Researcher: The surface this antibody Fv covers is a patch of strands and flanking loops on a Cupin 2 conserved barrel domain protein from Gordonia.

Target: MDSTSLPALVDELLSTAHSARSGRAAHTLHGNSHNKLRQTVIALTAGSVLAEHQGPGEATLHVLRGHVTLTAGDQSAVGIDGDVLSVPLERHELSAQHDSAVLLTVVKDGW

Starting antibody: VH: EVQLVQSGAEVKKPGASVKVSCKASGYTFTDHIMHWVRQAPGQGLEWIGGIDPKEGKPKYRQKFQGRVTMTADTSTSTVYMELSSLRSEDTAVYYCARDDDFLEELIFYDAIAVWGQGTLVTVSS VL: DVQVTQSPSSLSASVGDRVTITCRSSQSIDYYDPSSSLSWYLHKPGKAPQLLIYEISYLFSGVPDRFSGSGSGTDFTLTISSLQPEDFATYYCMQEVRGRYTFGQGTKVEIK

This is the structural model for those sequences.
Amino acid sequence: MDSTSLPALVDELLSTAHSARSGRAAHTLHGNSHNKLRQTVIALTAGSVLAEHQGPGEATLHVLRGHVTLTAGDQSAVGIDGDVLSVPLERHELSAQHDSAVLLTVVKDGW
Amino acid sequence: EVQLVQSGAEVKKPGASVKVSCKASGYTFTDHIMHWVRQAPGQGLEWIGGIDPKEGKPKYRQKFQGRVTMTADTSTSTVYMELSSLRSEDTAVYYCARDDDFLEELIFYDAIAVWGQGTLVTVSS
Amino acid sequence: DVQVTQSPSSLSASVGDRVTITCRSSQSIDYYDPSSSLSWYLHKPGKAPQLLIYEISYLFSGVPDRFSGSGSGTDFTLTISSLQPEDFATYYCMQEVRGRYTFGQGTKVEIK
């Protein structure tokens, strides 16, 4: 059994994201390859955007820190510290208004 | 460091069986599907199947269904592939290969980045 | 099962040439579809295969940027912008659908 400090990981990933050209960094906490449940922390610098794309299936974003906006068509949802956003199945994008970190939880097809 | 180390070369007669092992290290064994891929002389790469070592659940390419058995031993972090009723066209280098996923834009994509060294199986009369 | 066909089966080229290899799948690959993916591999005799590109166009870590991938639907392309001596090898595209993998038959790139 393992534990990970999310505040400490967020600090580390934001530092990495500021050094990265993309303005982002990620670390997977749980799941790999063909596990059904996947959990990844993604850090985004202020102004970073994950461009519009098809939804990942059943997924949620738990905002660990900051301010993000999830946009699908003409609808949007804002998330701040502690909020959980449902990720839509249709095309969407995620933008960070401040340095932010989210916990992505995804269910993928199993083996 | 992630490593996949396979058992040594085998020489078999037609009609026999062969069991190739692949010992994994440097990662959590049950978190990744393990695949088997072969290359016969003068031929391309051919996926044989894979196994989920957590549940011991295999999937096989239809052409091998009934002749191949894949198993996993979590206590030794080892997967096995057994191929029965061997024929000369089964002469090949057999690779184990770890499935990995890659996260891009909130979507996970699967591909193989880690391969074993290969095991030559020769089937001759 | 999905079928994956590469073209050409072999080619001869010189160092510095631009090389293009195509891959056609019997099943469409939707962009950002988590149920399927397409990747490219390099294989040299006596060595294990090496991942070059995953999901059509993402360059695997450590792969030189002279390699690129593109395509959509059923048609995909690997391009080597300026062929180097270490690039003479056999190249494979591979489609994954729900955990099942299918390799193309390969394209051998030989020195002219």

Modeller: Heavy CDR-H3 lies across the strands, while CDR-H1 and CDR-H2 meet the loops. All structures and binding effects here are computed predictions, not measurements. Numbering runs sequentially along each chain.

Researcher: Is light G99H likely to make the antibody stickier toward the target?

Modeller: No, likely about unchanged, so the parent stays. Glycine only grazes target W111, whereas histidine rests against it and hydrogen-bonds to the target G110 backbone. These extra contacts bring no evident benefit.

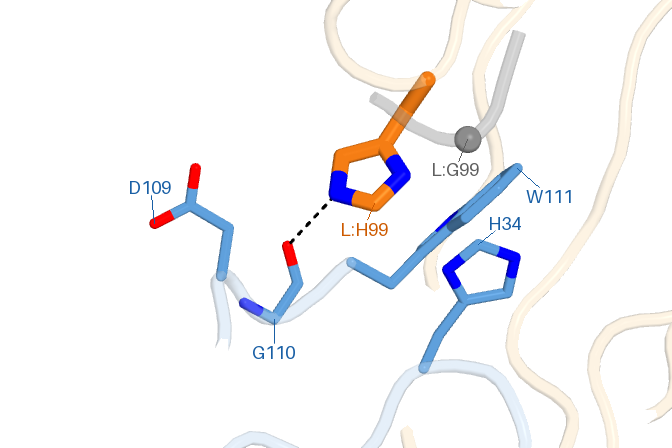
Light G99H near target G110 and W111, with the old side chain gray, the new one orange and target residues blue. Throughout, dashed lines are the polar contacts of just the one model drawn; some don't hold up in repeat predictions, and the text doesn't count them.

Researcher: True or false: with heavy G50L/K57R, the antibody no longer binds as well as the parent.

Modeller: True, it is predicted to bind less well. Heavy G50 sits just beside target W111, which heavy K57 hydrogen-bonds to. Larger residues may crowd that tryptophan, but the variant has no reliable placement to confirm this.

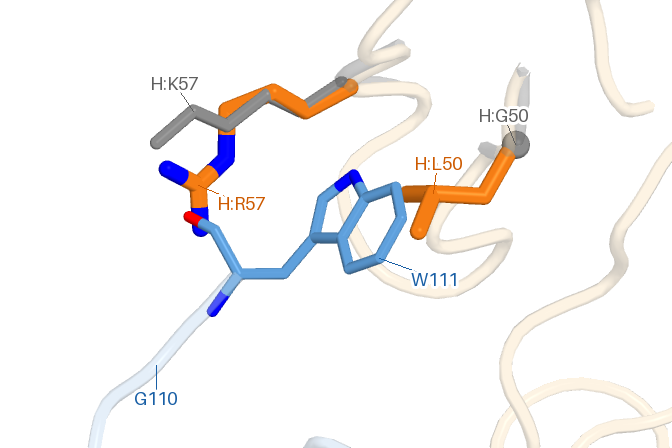
Heavy G50L/K57R overlaid on the parent's pose, near target G110 and W111.

Researcher: Is heavy H32Y/D99Q/D101F/F108T likely to harm binding?

Modeller: Yes, likely harmful. In the parent, heavy H32 and D99 hydrogen-bond to target N32 and S33, heavy D101 pairs with target R38, and heavy F108 covers target R38, V106 and K108. Losing the charge or the ring could matter, though the new arrangement is uncertain.

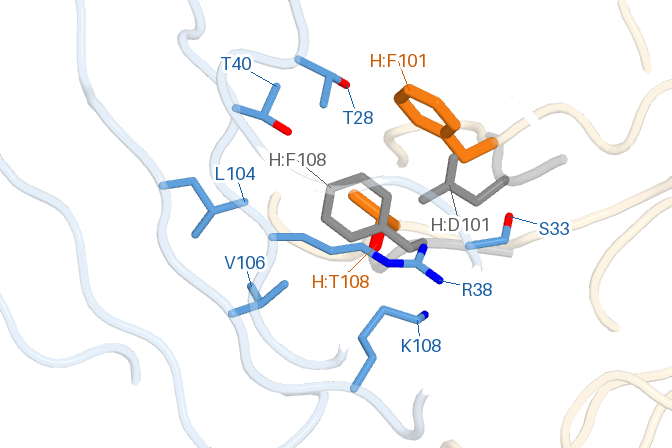
Heavy D101F/F108T near target S33, R38 and V106.

Researcher: Which direction does affinity move with heavy G50F and light Y32L?

Modeller: Sharply downward, in the prediction, with no dependable pose. The light tyrosine that touches target H53 and Q54 is gone. Both variants enlarging heavy G50 fare poorly, suggesting limited room, although neither isolates it.

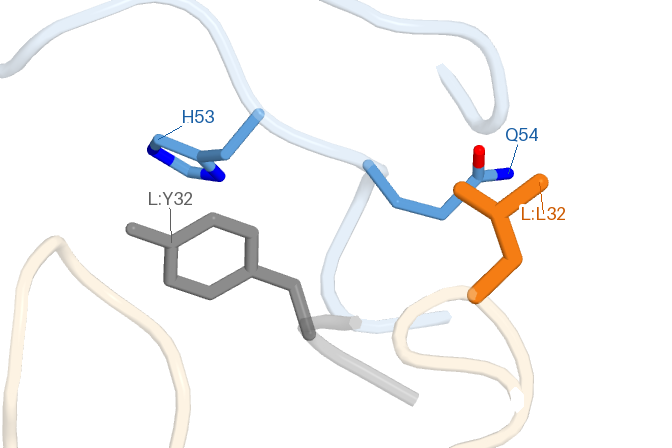
Light Y32L overlaid on the parent's pose, beside target H53 and Q54.

Researcher: Does the heavy E105G/F108Y variant bind more tightly than the parent?

Modeller: Yes, it is modelled as tighter and becomes the parent. Tyrosine keeps the ring's contacts, reaches target L104 and adds hydrogen bonds to target T40, plausibly through its hydroxyl. Glycine surrenders glutamate's salt bridge to target R24 and hydrogen bonds to A51 and H53, but may relax the loop. Either mutation could be responsible.

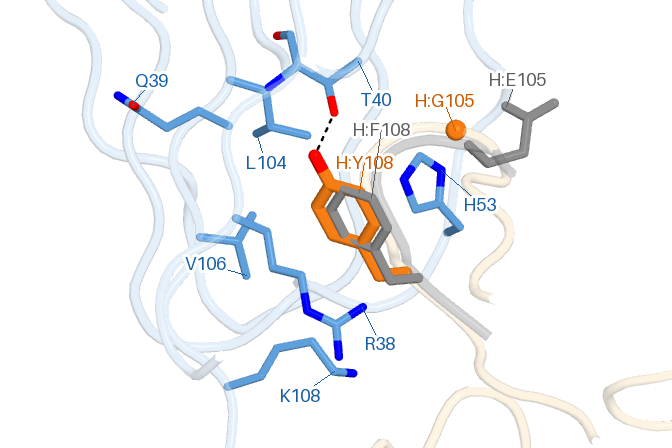
Heavy E105G/F108Y near target R38, T40, H53 and L104.

Researcher: Is binding diminished with heavy D52E/L106N/Y108S and light Y101K?

Modeller: Yes, predicted binding is greatly diminished. In the parent, heavy L106 nestles among target L50, L61, V87 and L104, with heavy Y108 alongside; heavy D52 and light Y101 touch target W111. Small polar replacements probably suit the greasy strands poorly, but the variant cannot be placed with confidence.

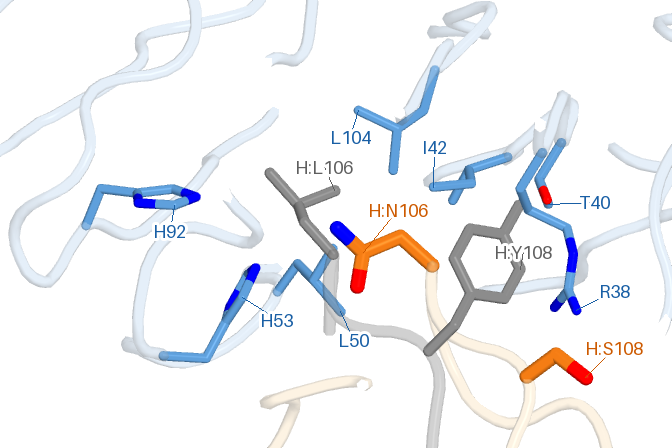
Heavy L106N/Y108S near target T40, L50 and L104.

Researcher: Is heavy D101M likely to make the antibody stickier?

Modeller: Yes, likely stickier, and it is carried forward. Aspartate touches target N32 and forms a salt bridge with R38. Methionine instead lies along target T28, G31, N32, S33 and R38, so broader packing by a flexible side chain apparently outweighs the charge pair.

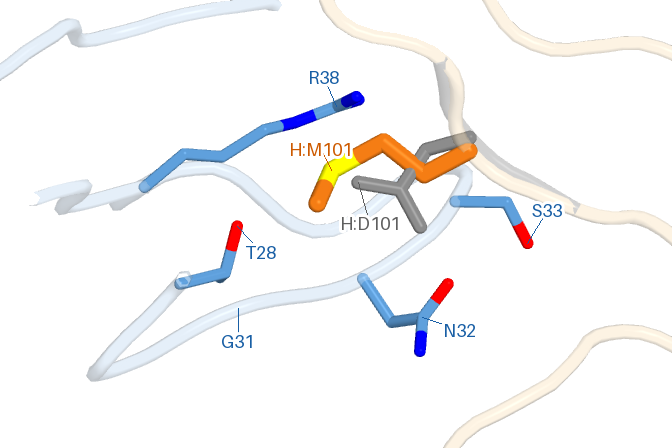
Heavy D101M among target T28, G31, N32, S33 and R38.

Researcher: True or false: heavy I33V/Y108D binds less well than this parent.

Modeller: True, far less well by prediction, and the pose shifts. Aspartate gains a salt bridge to target R38 but loses tyrosine's contacts with T40, L104 and V106. Valine keeps target H34 but loses W111. The new charge pair seems poor compensation.

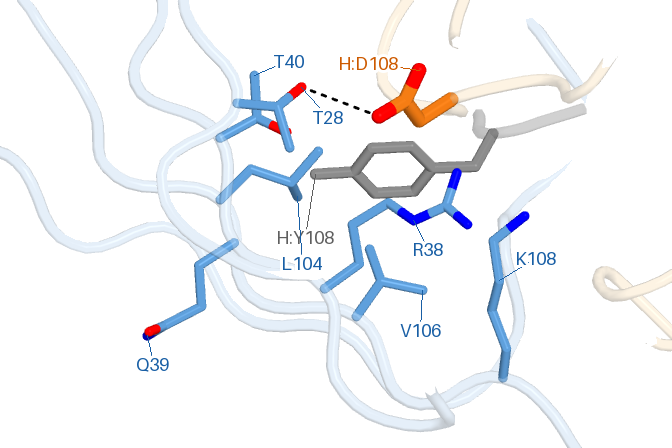
Heavy Y108D near target R38, T40, L104 and V106.

Researcher: Is heavy D52G/D99T/I107S with light G99H likely to be harmful?

Modeller: No, likely beneficial, and this becomes the parent. Serine trades some of isoleucine's packing for hydrogen bonds to the backbone of target Q54 and G55, a natural job for a small hydroxyl. Glycine largely releases target W111, threonine holds S33 while giving up H34, and histidine again bonds to G110. Heavy CDR-H1 also gains backbone hydrogen bonds to target S33 and H34. No single mutation can take the credit.

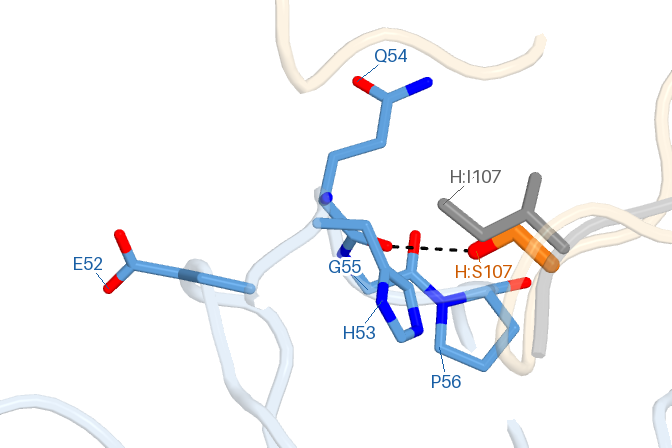
Heavy I107S beside target Q54, G55 and P56.

Researcher: Which way does affinity move with heavy I33V/G52D/E55R/Y108D?

Modeller: Computed affinity moves steeply downward. Heavy D108 again pairs with target R38 at the expense of the other strand contacts. Heavy R55 loses glutamate's hydrogen bond to target H34, although heavy D52 supplies one, and valine still touches target W111. The missing tyrosine is a plausible cause.

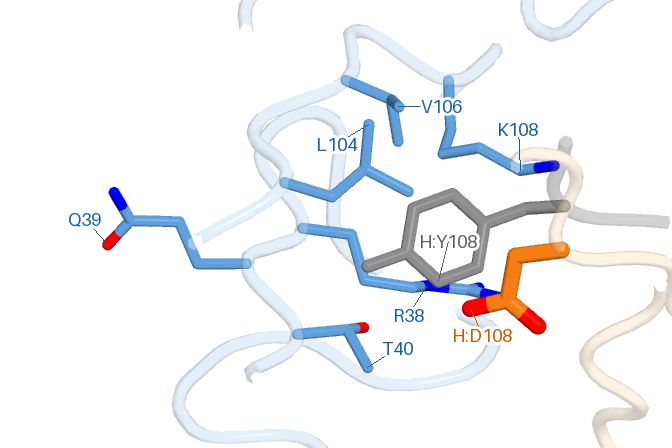
Heavy Y108D beside target R38, T40 and V106.

Researcher: Does heavy I33V alone bind more tightly than the parent?

Modeller: No, it is expected to bind about as tightly, so isoleucine stays. Valine preserves the backbone hydrogen bond to target S33 and the packing against H34 and W111. That points toward heavy Y108D as the main liability where the two appear together.

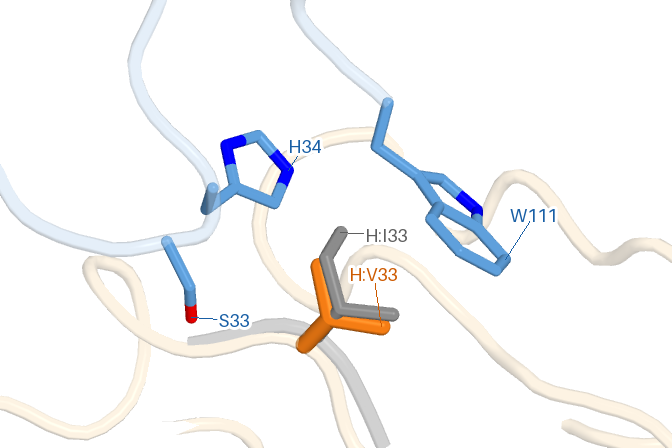
Heavy I33V near target S33, H34 and W111.

Researcher: Is binding diminished in the heavy H32Y/T99Q/M101F/Y108T variant?

Modeller: Yes, severely, as modelled. Heavy T108 retains only the backbone hydrogen bond to target K108, presumably being too short to span the strands. Phenylalanine lacks methionine's contacts with target G31 and R38, and heavy Y32 leaves target N32. Glutamine keeps the hold on target S33.

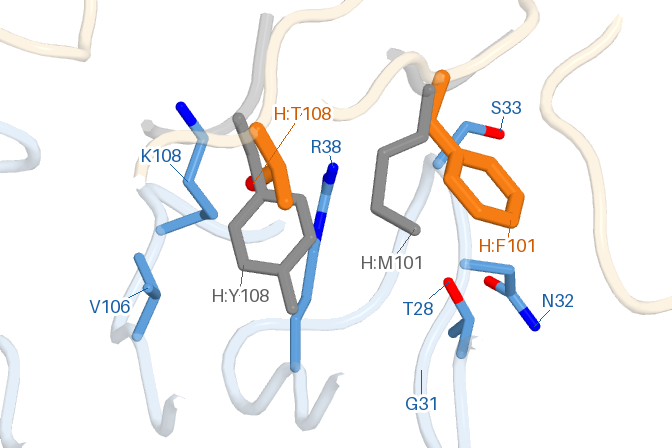
Heavy M101F/Y108T near target G31, N32, R38 and K108.

Researcher: Is heavy D100S/L106S/D110H with light Y32H likely to be stickier?

Modeller: No, likely much less sticky. Heavy S106 hydrogen-bonds to target H53 and H92 but loses L61, perhaps underfilling a hydrophobic hollow. Heavy H110 reduces a salt bridge with target R38 to a hydrogen bond, and light H32 loses target E90. Heavy position 100 makes little contact either way.

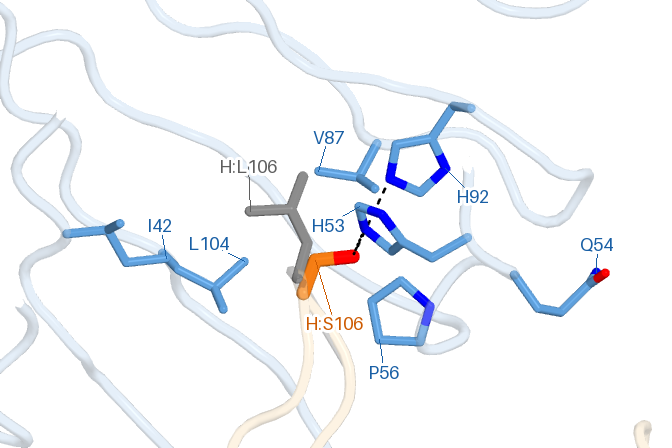
Heavy L106S near target H53, H92 and L104.

Researcher: True or false: heavy I33F/G105F/S107L with light Y32W binds less well than the parent.

Modeller: True, according to the prediction. Both phenylalanines add packing, heavy F33 against target S33 and heavy F105 against target L50, A51 and H53. But leucine forfeits serine's hydrogen bonds, and tryptophan loses target E90. Extra bulk apparently fails to repay those losses.

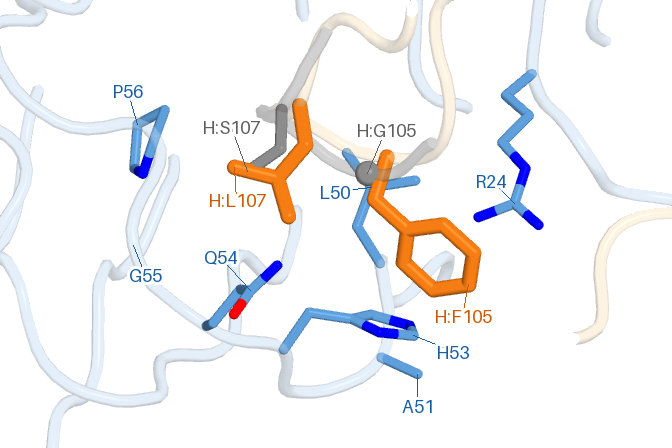
Heavy G105F/S107L near target L50, H53, Q54 and G55.

Researcher: Is heavy G52S/T99R/S107A/Y108T likely to harm binding?

Modeller: Yes, likely very harmful. Threonine loses target R38, T40, L104 and V106, alanine drops the hydrogen bonds to Q54 and G55, and arginine brings a positive charge near R38, which may repel it. Serine gains contact with target W111, seemingly too little to compensate.

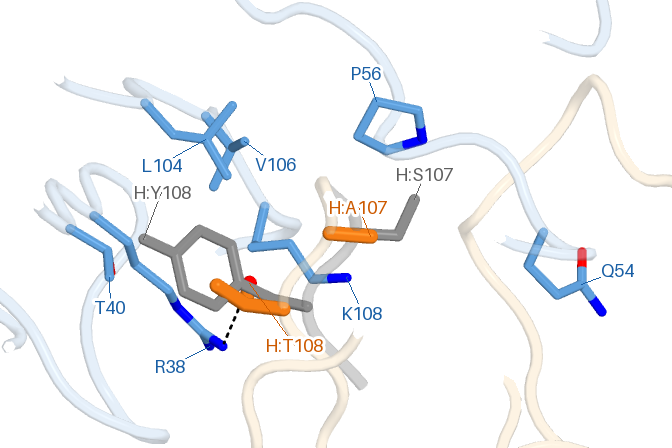
Heavy S107A/Y108T near target R38, T40, Q54 and P56.

Researcher: Where does affinity go with heavy D31Y and light Y58D?

Modeller: Predicted affinity roughly stays put, and so does the parent. Heavy Y31 adds contact with target G31 and N35 while keeping the backbone hydrogen bonds to S33 and H34, which probably depend little on the side chain. Light position 58 makes no lasting contact with either residue in place.

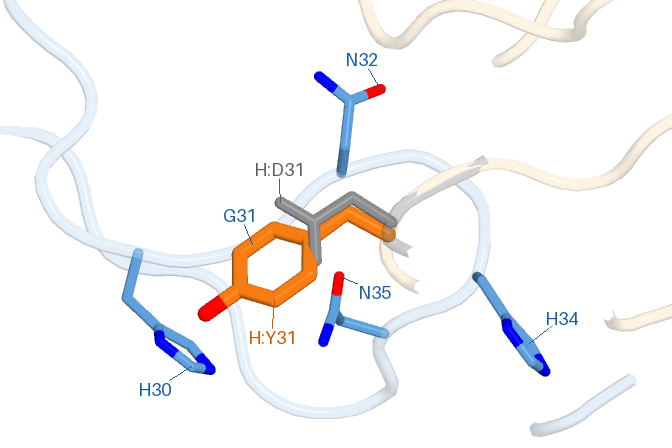
Heavy D31Y near target G31, H34 and N35.

Researcher: Which design ranks highest overall?

Modeller: The one carrying heavy D52G/D99T/D101M/E105G/I107S/F108Y and light G99H. It is predicted to bind far better than the start, with a confidently modelled interface.

Its sequence: VH: EVQLVQSGAEVKKPGASVKVSCKASGYTFTDHIMHWVRQAPGQGLEWIGGIGPKEGKPKYRQKFQGRVTMTADTSTSTVYMELSSLRSEDTAVYYCARTDMFLEGLSYYDAIAVWGQGTLVTVSS VL: DVQVTQSPSSLSASVGDRVTITCRSSQSIDYYDPSSSLSWYLHKPGKAPQLLIYEISYLFSGVPDRFSGSGSGTDFTLTISSLQPEDFATYYCMQEVRHRYTFGQGTKVEIK

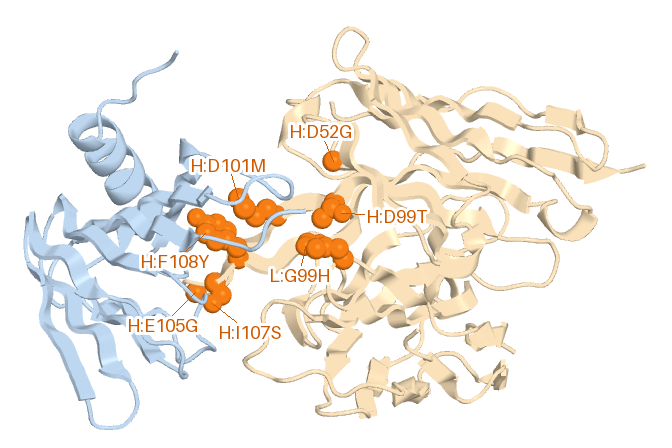
The whole final complex, with the target pale blue, the antibody pale orange and side chains differing from the start as orange spheres.

Researcher: What does this target want from a binder?

Modeller: The predictions favor an interface carried by heavy CDR-H3. That means methionine at heavy 101 along target T28, N32 and R38, leucines at heavy 103 and 106 against the strands, serine at heavy 107 for the target's Q54 and G55 backbone, and tyrosine at heavy 108 to cover target L104 and V106 while bonding to T40. Only methionine's benefit is isolated. Around them, heavy D110 pairs with target R38, and isoleucine or valine at heavy 33 meets target H34 and W111.

The predictions disfavor small polar residues at heavy 106 or 108, bulk at heavy 50 and added positive charge near target R38, though each warning rests on combined mutations.